Biochemist: The target is a YbaB/EbfC family DNA-binding protein from Glycomyces, and the binder is a nanobody.

Target sequence: MQGDMHHRIAEVQRMAAELTAEAVSPDGAVRVVAGPAGEVKQIDLRLSAFELSGVELGEVTAAAVKTATSAADRELAARVRGLMSDVFEAEREANR

Starting nanobody: EVQLVESGGRLVRTGGSLRLSCAASGFNAIVPFTGWFRQAPGKEREVVAAIWDDDGDTWHADSVKGRFTISRDNAKNTVYLQMNSLKPEDTAVYYCAALTLSRQTNEVSLYWGQGTQVTVSS

Predicted starting complex, target first:
Amino acid sequence: MQGDMHHRIAEVQRMAAELTAEAVSPDGAVRVVAGPAGEVKQIDLRLSAFELSGVELGEVTAAAVKTATSAADRELAARVRGLMSDVFEAEREANR
Amino acid sequence: EVQLVESGGRLVRTGGSLRLSCAASGFNAIVPFTGWFRQAPGKEREVVAAIWDDDGDTWHADSVKGRFTISRDNAKNTVYLQMNSLKPEDTAVYYCAALTLSRQTNEVSLYWGQGTQVTVSS
């Protein structure tokens, strides 16, 4: 059991490193690509972003970051659940 | 410092009930998975129940289904295991474990508590 969890840690690490989610600010000015746990991977500013004030740009960017990383967190949790379902199904069969 | 602290284990009679608690602190991480495991003397550690952070869905091993229930209180950062209709074969050290992804390092880790002893007498 503990050894199985150790192998699963490595698989989860790969999922977390590869997993991304995207968010786009309202009118499309800012696009953020992020991973789980607050990892920001890319911020794209389009021409319309330069029509915003610095304060507005900061606000829409921060919101897009939160949206993207929260979506990545949810996707990681779903994948961890799927990964662990195989382990739990094997335990269920062994107990029958 | 990351800590998981189990409590609530004690001696109970067959047919009795007991609630275990797992208090979590010091995490700067997301926690996709929390679970209860047990290890009886001379046996390997086995999963008893699990709860998923995202949707709160739960899983229970067939040997405890209908008798044990995992639950979570997010306000207290605490996960519980309610154990009813206890049998001598439930005697074990019970551990909680949490799978984490650090917000600072992006490292995935599995943290274990120190364990709490449950003994079910005939």

What does the site look like?

Structural biologist: It is mostly helical, with target residues from M5 to A16 and from D73 to N95, plus a short stretch from P36 to E39. Numbering is sequential along each chain, not by an antibody scheme. Every structure and outcome here comes from computational prediction, with no assay behind it.

Biochemist: The first candidate is N106R, in the binder's CDR3. N106 lies against target E39 and makes a backbone hydrogen bond to Q13. Does the replacement strengthen the binder's hold?

Structural biologist: Yes, it is predicted to strengthen binding. R106 keeps those contacts, adds a salt bridge to E39 and hydrogen-bonds to the target backbone at P36 and A37. A long, positive side chain probably suits this acidic spot. Elsewhere, binder P32 gains contact with target L76, and binder F37 with target M1. This becomes the running best.

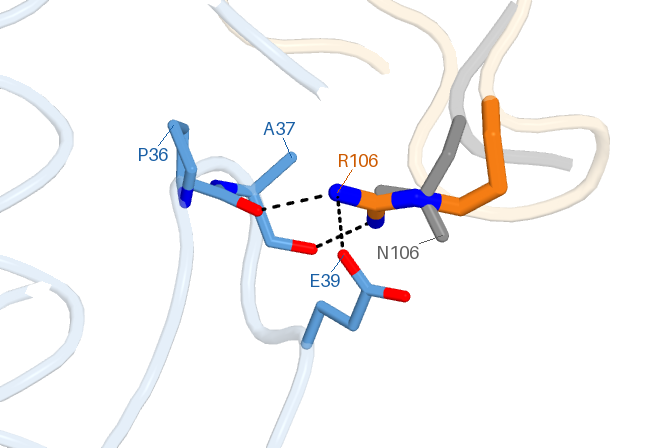
N106R near target P36, A37 and E39, with the old side chain in gray, the new one in orange and target residues in blue. The close-ups each come from a single predicted structure, whose polar contacts are dashed; a bond that most other predictions lack is treated as absent in the text.

Biochemist: Binder L99, also in CDR3, touches target V12 and V80. Is binding enhanced by L99F?

Structural biologist: No, predicted binding is essentially unaltered. The phenylalanine keeps V12 and trades V80 for M5 and I9. One set of hydrophobic contacts seems as good as the other, and L99 stays.

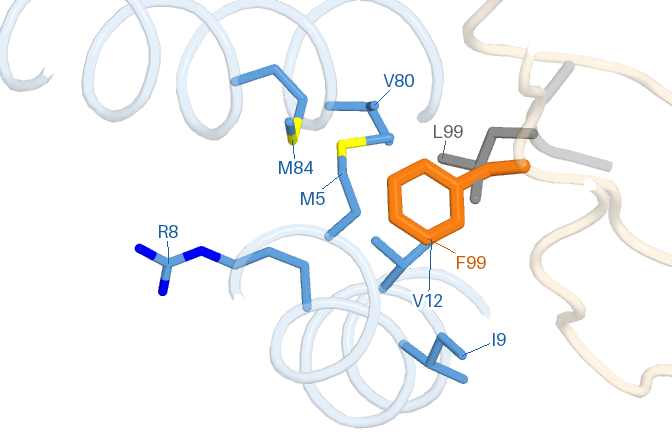
L99F with target M5, R8, I9, V12, V80 and M84.

Biochemist: Q104 in CDR3 has no lasting contact with the target. Does Q104V favour binding or disfavour it?

Structural biologist: Neither, the prediction suggests. Valine does not engage the target either, which may be why it matters little. Binder F37 loses touch with target M1 at no evident cost. Q104 is retained.

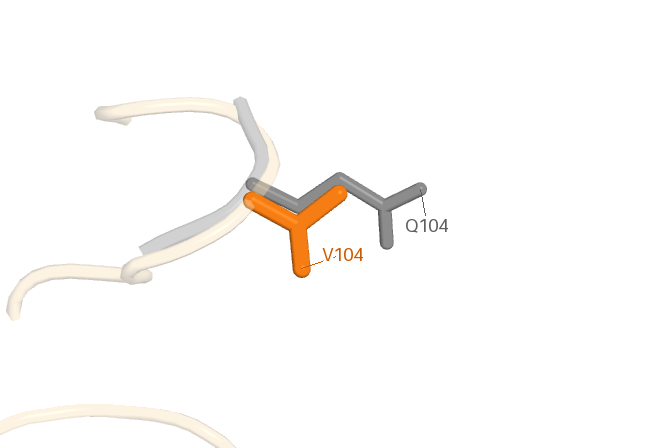
Q104V, with no target residue near enough to be drawn.

Biochemist: Back to binder L99, against target V12 and V80. Is L99N worse at binding than the running best?

Structural biologist: Yes, it is computed to be worse. Asparagine touches target I9 instead. Binder P32 also loses target A77, while binder W59 gains target R92. Since leucine and phenylalanine both serve, a small polar amide is probably a poor match for these nonpolar surroundings. Leucine stays.

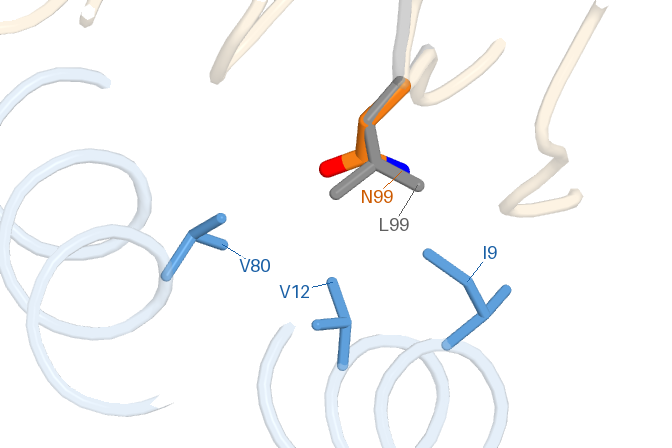
L99N with target I9, V12 and V80.

Biochemist: In CDR1, P32 rests on target L76, A77 and V80. Is P32A likely to gain or lose affinity?

Structural biologist: It is expected to lose affinity. Alanine only grazes V80. Binder W52 and L99 also lose V80, and L99 loses V12, while binder W59, H60 and D62 gain contacts with target R92. The likely problem is that a methyl group covers too little of the hydrophobic helix face. The replacement is dropped.

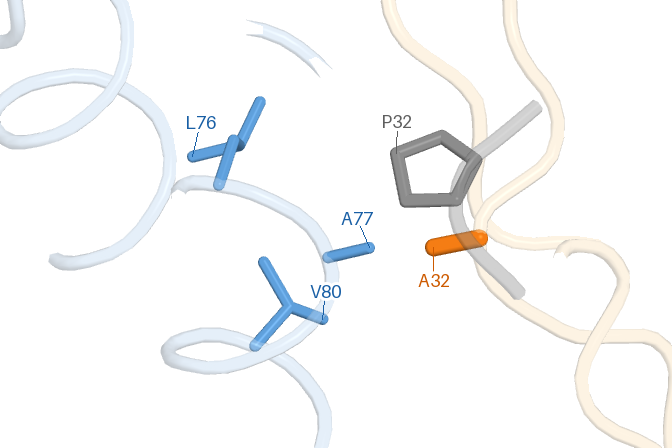
P32A with target L76, A77 and V80.

Biochemist: Take the same proline, on L76, A77 and V80. Does P32F strengthen the hold on the target?

Structural biologist: Yes, modelled binding is stronger. Phenylalanine touches the same residues, and its broad ring plausibly covers them more fully. There are wider shifts too: binder E46 and W59 gain hydrogen bonds to target N95 and E89 respectively, and binder V47 meets target E91. Binder W52 and L99 again lose V80, and L99 loses V12, so those losses alone are unlikely to explain the alanine result. The running best is now P32F/N106R.

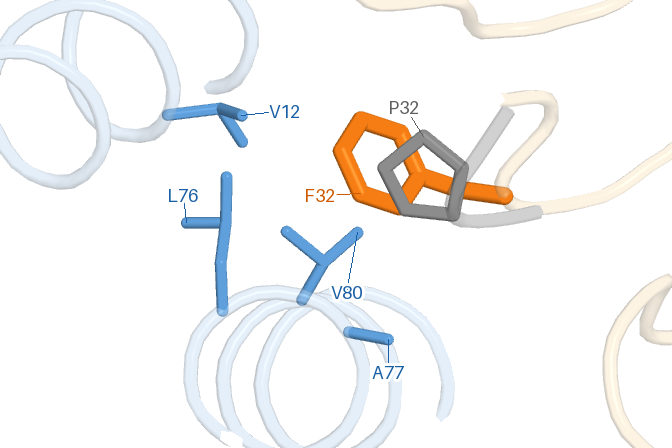
P32F with target V12, L76, A77 and V80.

Biochemist: D54 in CDR2 forms a salt bridge with target R81. Is binding enhanced by D54A?

Structural biologist: No, it is essentially unchanged in the prediction. Alanine gives up the bridge and makes no persistent contact. Binder D55 and D57 also pair with R81 and may make D54 dispensable. The running best stands.

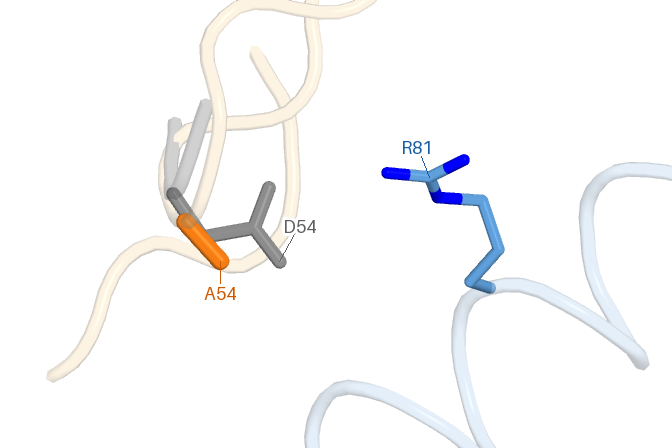
D54A with target R81.

Biochemist: F33 in CDR1 sits against target M84 and F88. Does F33W favour binding or disfavour it?

Structural biologist: Neither, as modelled. Tryptophan meets the same residues, so its extra bulk apparently adds nothing useful to the aromatic packing already there. F33 remains.

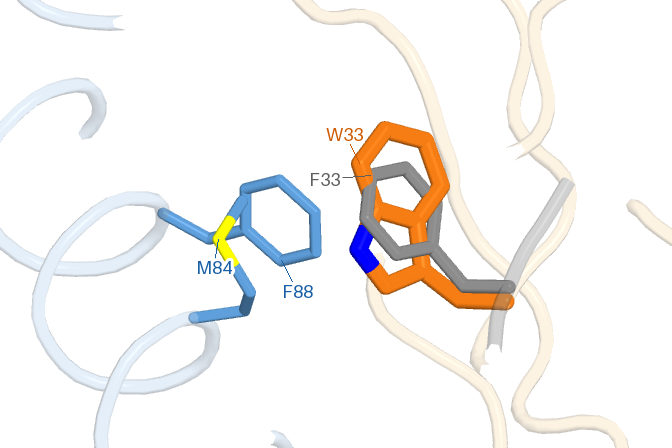
F33W with target M84 and F88.

Biochemist: R103 in CDR3 just brushes target A37 and D73. Is R103Y worse than the running best?

Structural biologist: No, their predicted binding is comparable. Tyrosine settles against A37, while binder E46 and V47 lose target N95 and E91. Small gains and losses may cancel, or none may matter much. R103 is kept.

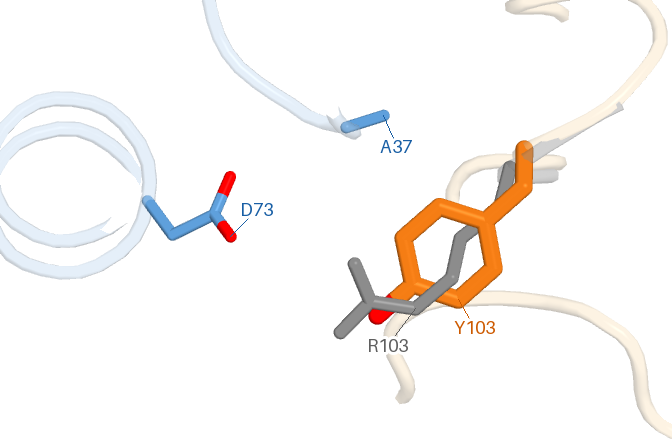
R103Y with target A37 and D73.

Biochemist: D55 in CDR2 is salt-bridged to target R81. Assess whether D55E is likely to gain or lose affinity.

Structural biologist: Likely neither; affinity is expected to hold. Glutamate keeps the bridge and lies along R81, as one might expect of a longer side chain with the same charge. The hydrogen bond from binder E46 to target N95 disappears. The candidate is not carried forward.

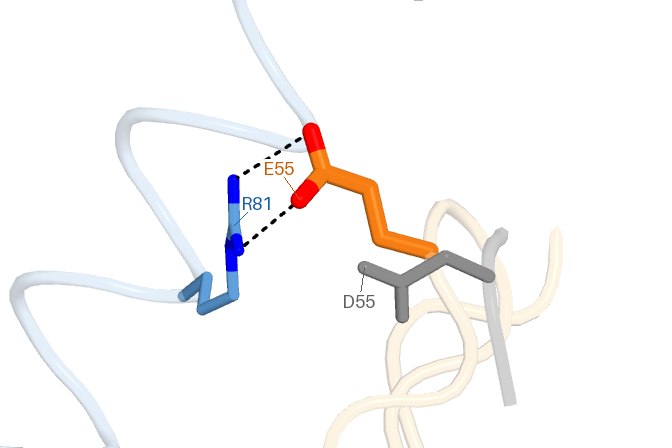
D55E with target R81.

Biochemist: D57, in the same loop, also pairs with target R81. Does D57P strengthen binding?

Structural biologist: No, computed binding stays roughly where it was. Proline has no stable contact, binder D55 loses its own bridge to R81, and binder E46 loses target N95. That suggests these polar links contribute little, perhaps because water competes for them. D57 stays.

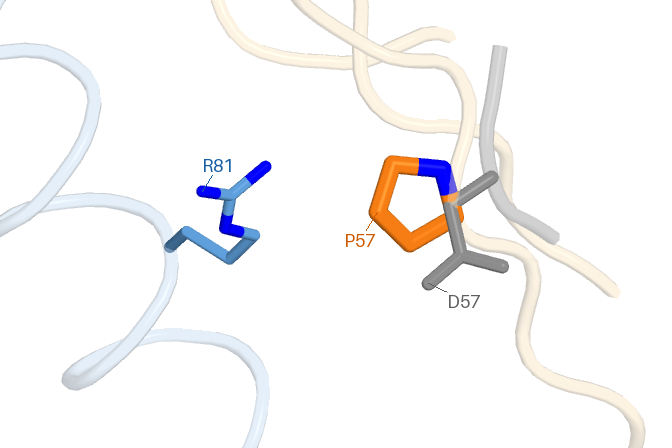
D57P with target R81.

Biochemist: Return to binder D55 and its bridge to target R81. Is binding enhanced by D55Y?

Structural biologist: No, it is predicted to be much the same. Tyrosine only skims R81, so a negative charge appears unnecessary at this position. The running best is unchanged.

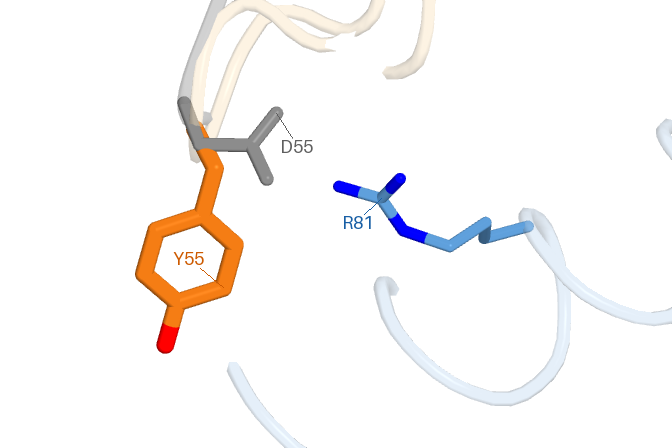
D55Y with target R81.

Biochemist: F32 in CDR1 covers target L76, A77 and V80. Does F32L favour binding or disfavour it?

Structural biologist: It disfavours it, by the prediction. Leucine keeps L76 and V80 but loses A77. Binder D54, L99 and L101 pick up target A77, V12 and P36 respectively, while binder E46 loses N95 and V47 loses M1 and E91. Hydrophobicity alone seems insufficient: a branched side chain may fit this surface less well than a flat ring. F32 is retained.

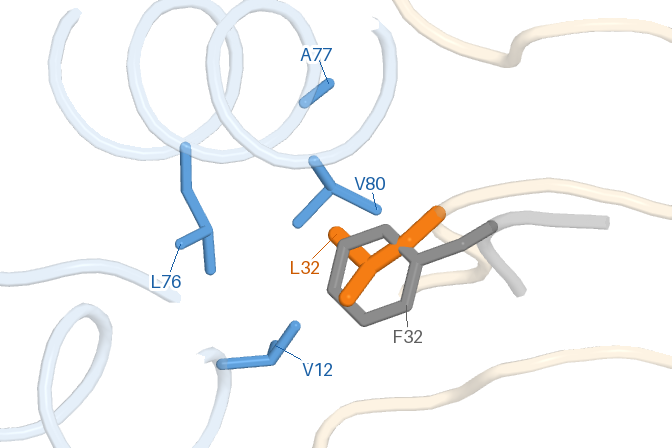
F32L with target V12, L76, A77 and V80.

Biochemist: W52 in CDR2 lies against target R81, M84 and F88. Is W52E worse at binding than the running best?

Structural biologist: Yes, it is predicted to be far worse. Glutamate still touches R81 and forms a salt bridge with it, but leaves M84 and F88. Binder W59 also loses its hydrogen bond to target E89. The new charge pair presumably cannot repay the loss of the nonpolar surface that tryptophan buries. W52 stays.

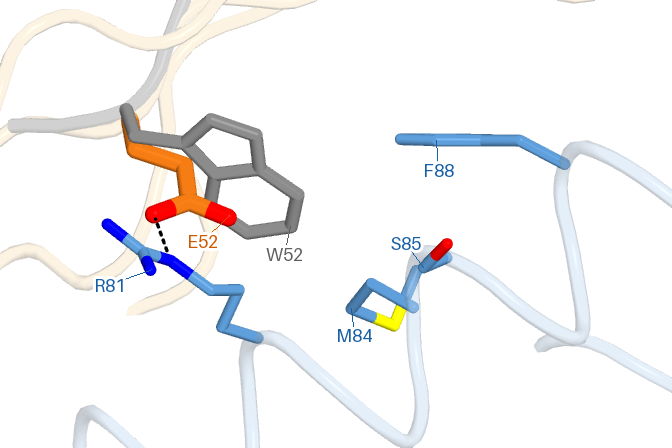
W52E with target R81, M84, S85 and F88.

Biochemist: Consider binder F32 again, on target L76, A77 and V80. Is F32W likely to gain or lose affinity?

Structural biologist: Likely neither; modelled affinity holds. Tryptophan keeps those contacts and reaches target V12, while binder I30 loses target D73 and binder L101 loses target A16. The larger ring seems to fit, though perhaps at its neighbours' expense. Phenylalanine remains.

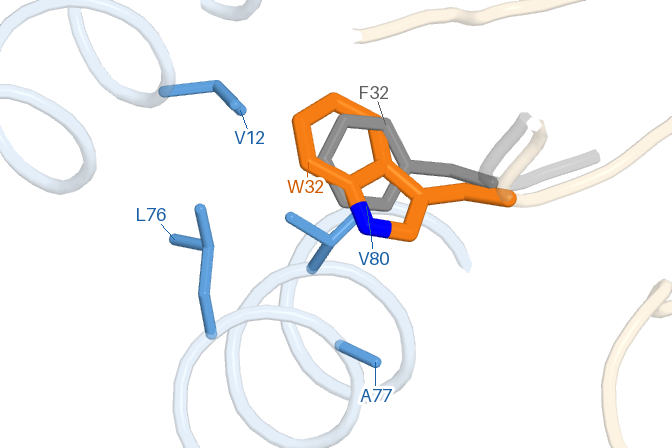
F32W with target V12, L76, A77 and V80.

Biochemist: D55W replaces a CDR2 aspartate that pairs with target R81. Does it strengthen the binder's hold?

Structural biologist: No, predicted binding stays about level. Tryptophan finds no lasting partner, and binder D54 loses its bridge to R81 as well. A large ring probably offers little where it has nothing to rest on. D55 is kept.

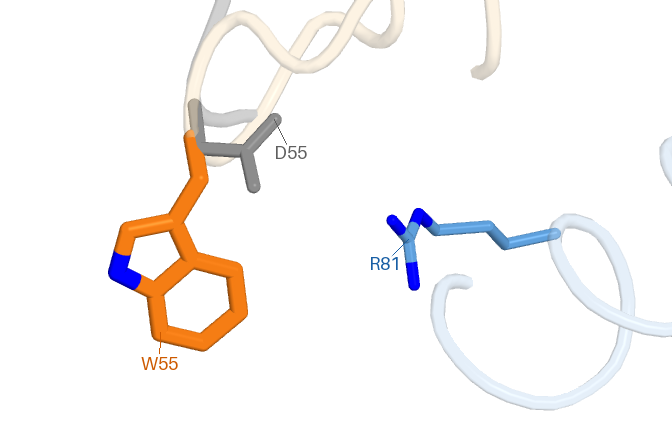
D55W with target R81.

Biochemist: Which design ranks best overall?

Structural biologist: P32F/N106R. It is predicted to bind far better than the start, and its interface is modelled with confidence.

Its sequence: EVQLVESGGRLVRTGGSLRLSCAASGFNAIVFFTGWFRQAPGKEREVVAAIWDDDGDTWHADSVKGRFTISRDNAKNTVYLQMNSLKPEDTAVYYCAALTLSRQTREVSLYWGQGTQVTVSS

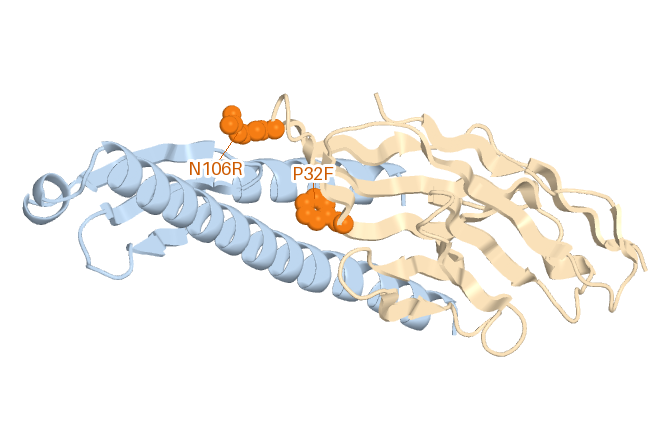
The whole complex, with the target in pale blue, the binder in pale orange and the side chains changed by P32F/N106R as orange spheres.

Biochemist: So what does this target want from a binder?

Structural biologist: The predictions favour aromatic cover for its hydrophobic helical surface. That means tryptophan at binder position 52, against target R81, M84 and F88, and phenylalanine or tryptophan at 32, over L76, A77 and V80. They also favour a hydrophobic residue at 99, either leucine or phenylalanine, and arginine at 106, facing target E39. Position 33 accepts phenylalanine or tryptophan. Binder V47, A50 and W59 also surround target F88, and binder V108 and L110 lie along the target's N-terminal helix, but no candidate tests them.

The predictions argue against alanine or leucine at 32, asparagine at 99 and, above all, glutamate at 52. The single replacements at 54, 55, 57, 103 and 104 make little difference, even when they break a salt bridge to target R81. Preserving the hydrophobic packing is therefore expected to matter more than preserving any one charge pair around that arginine.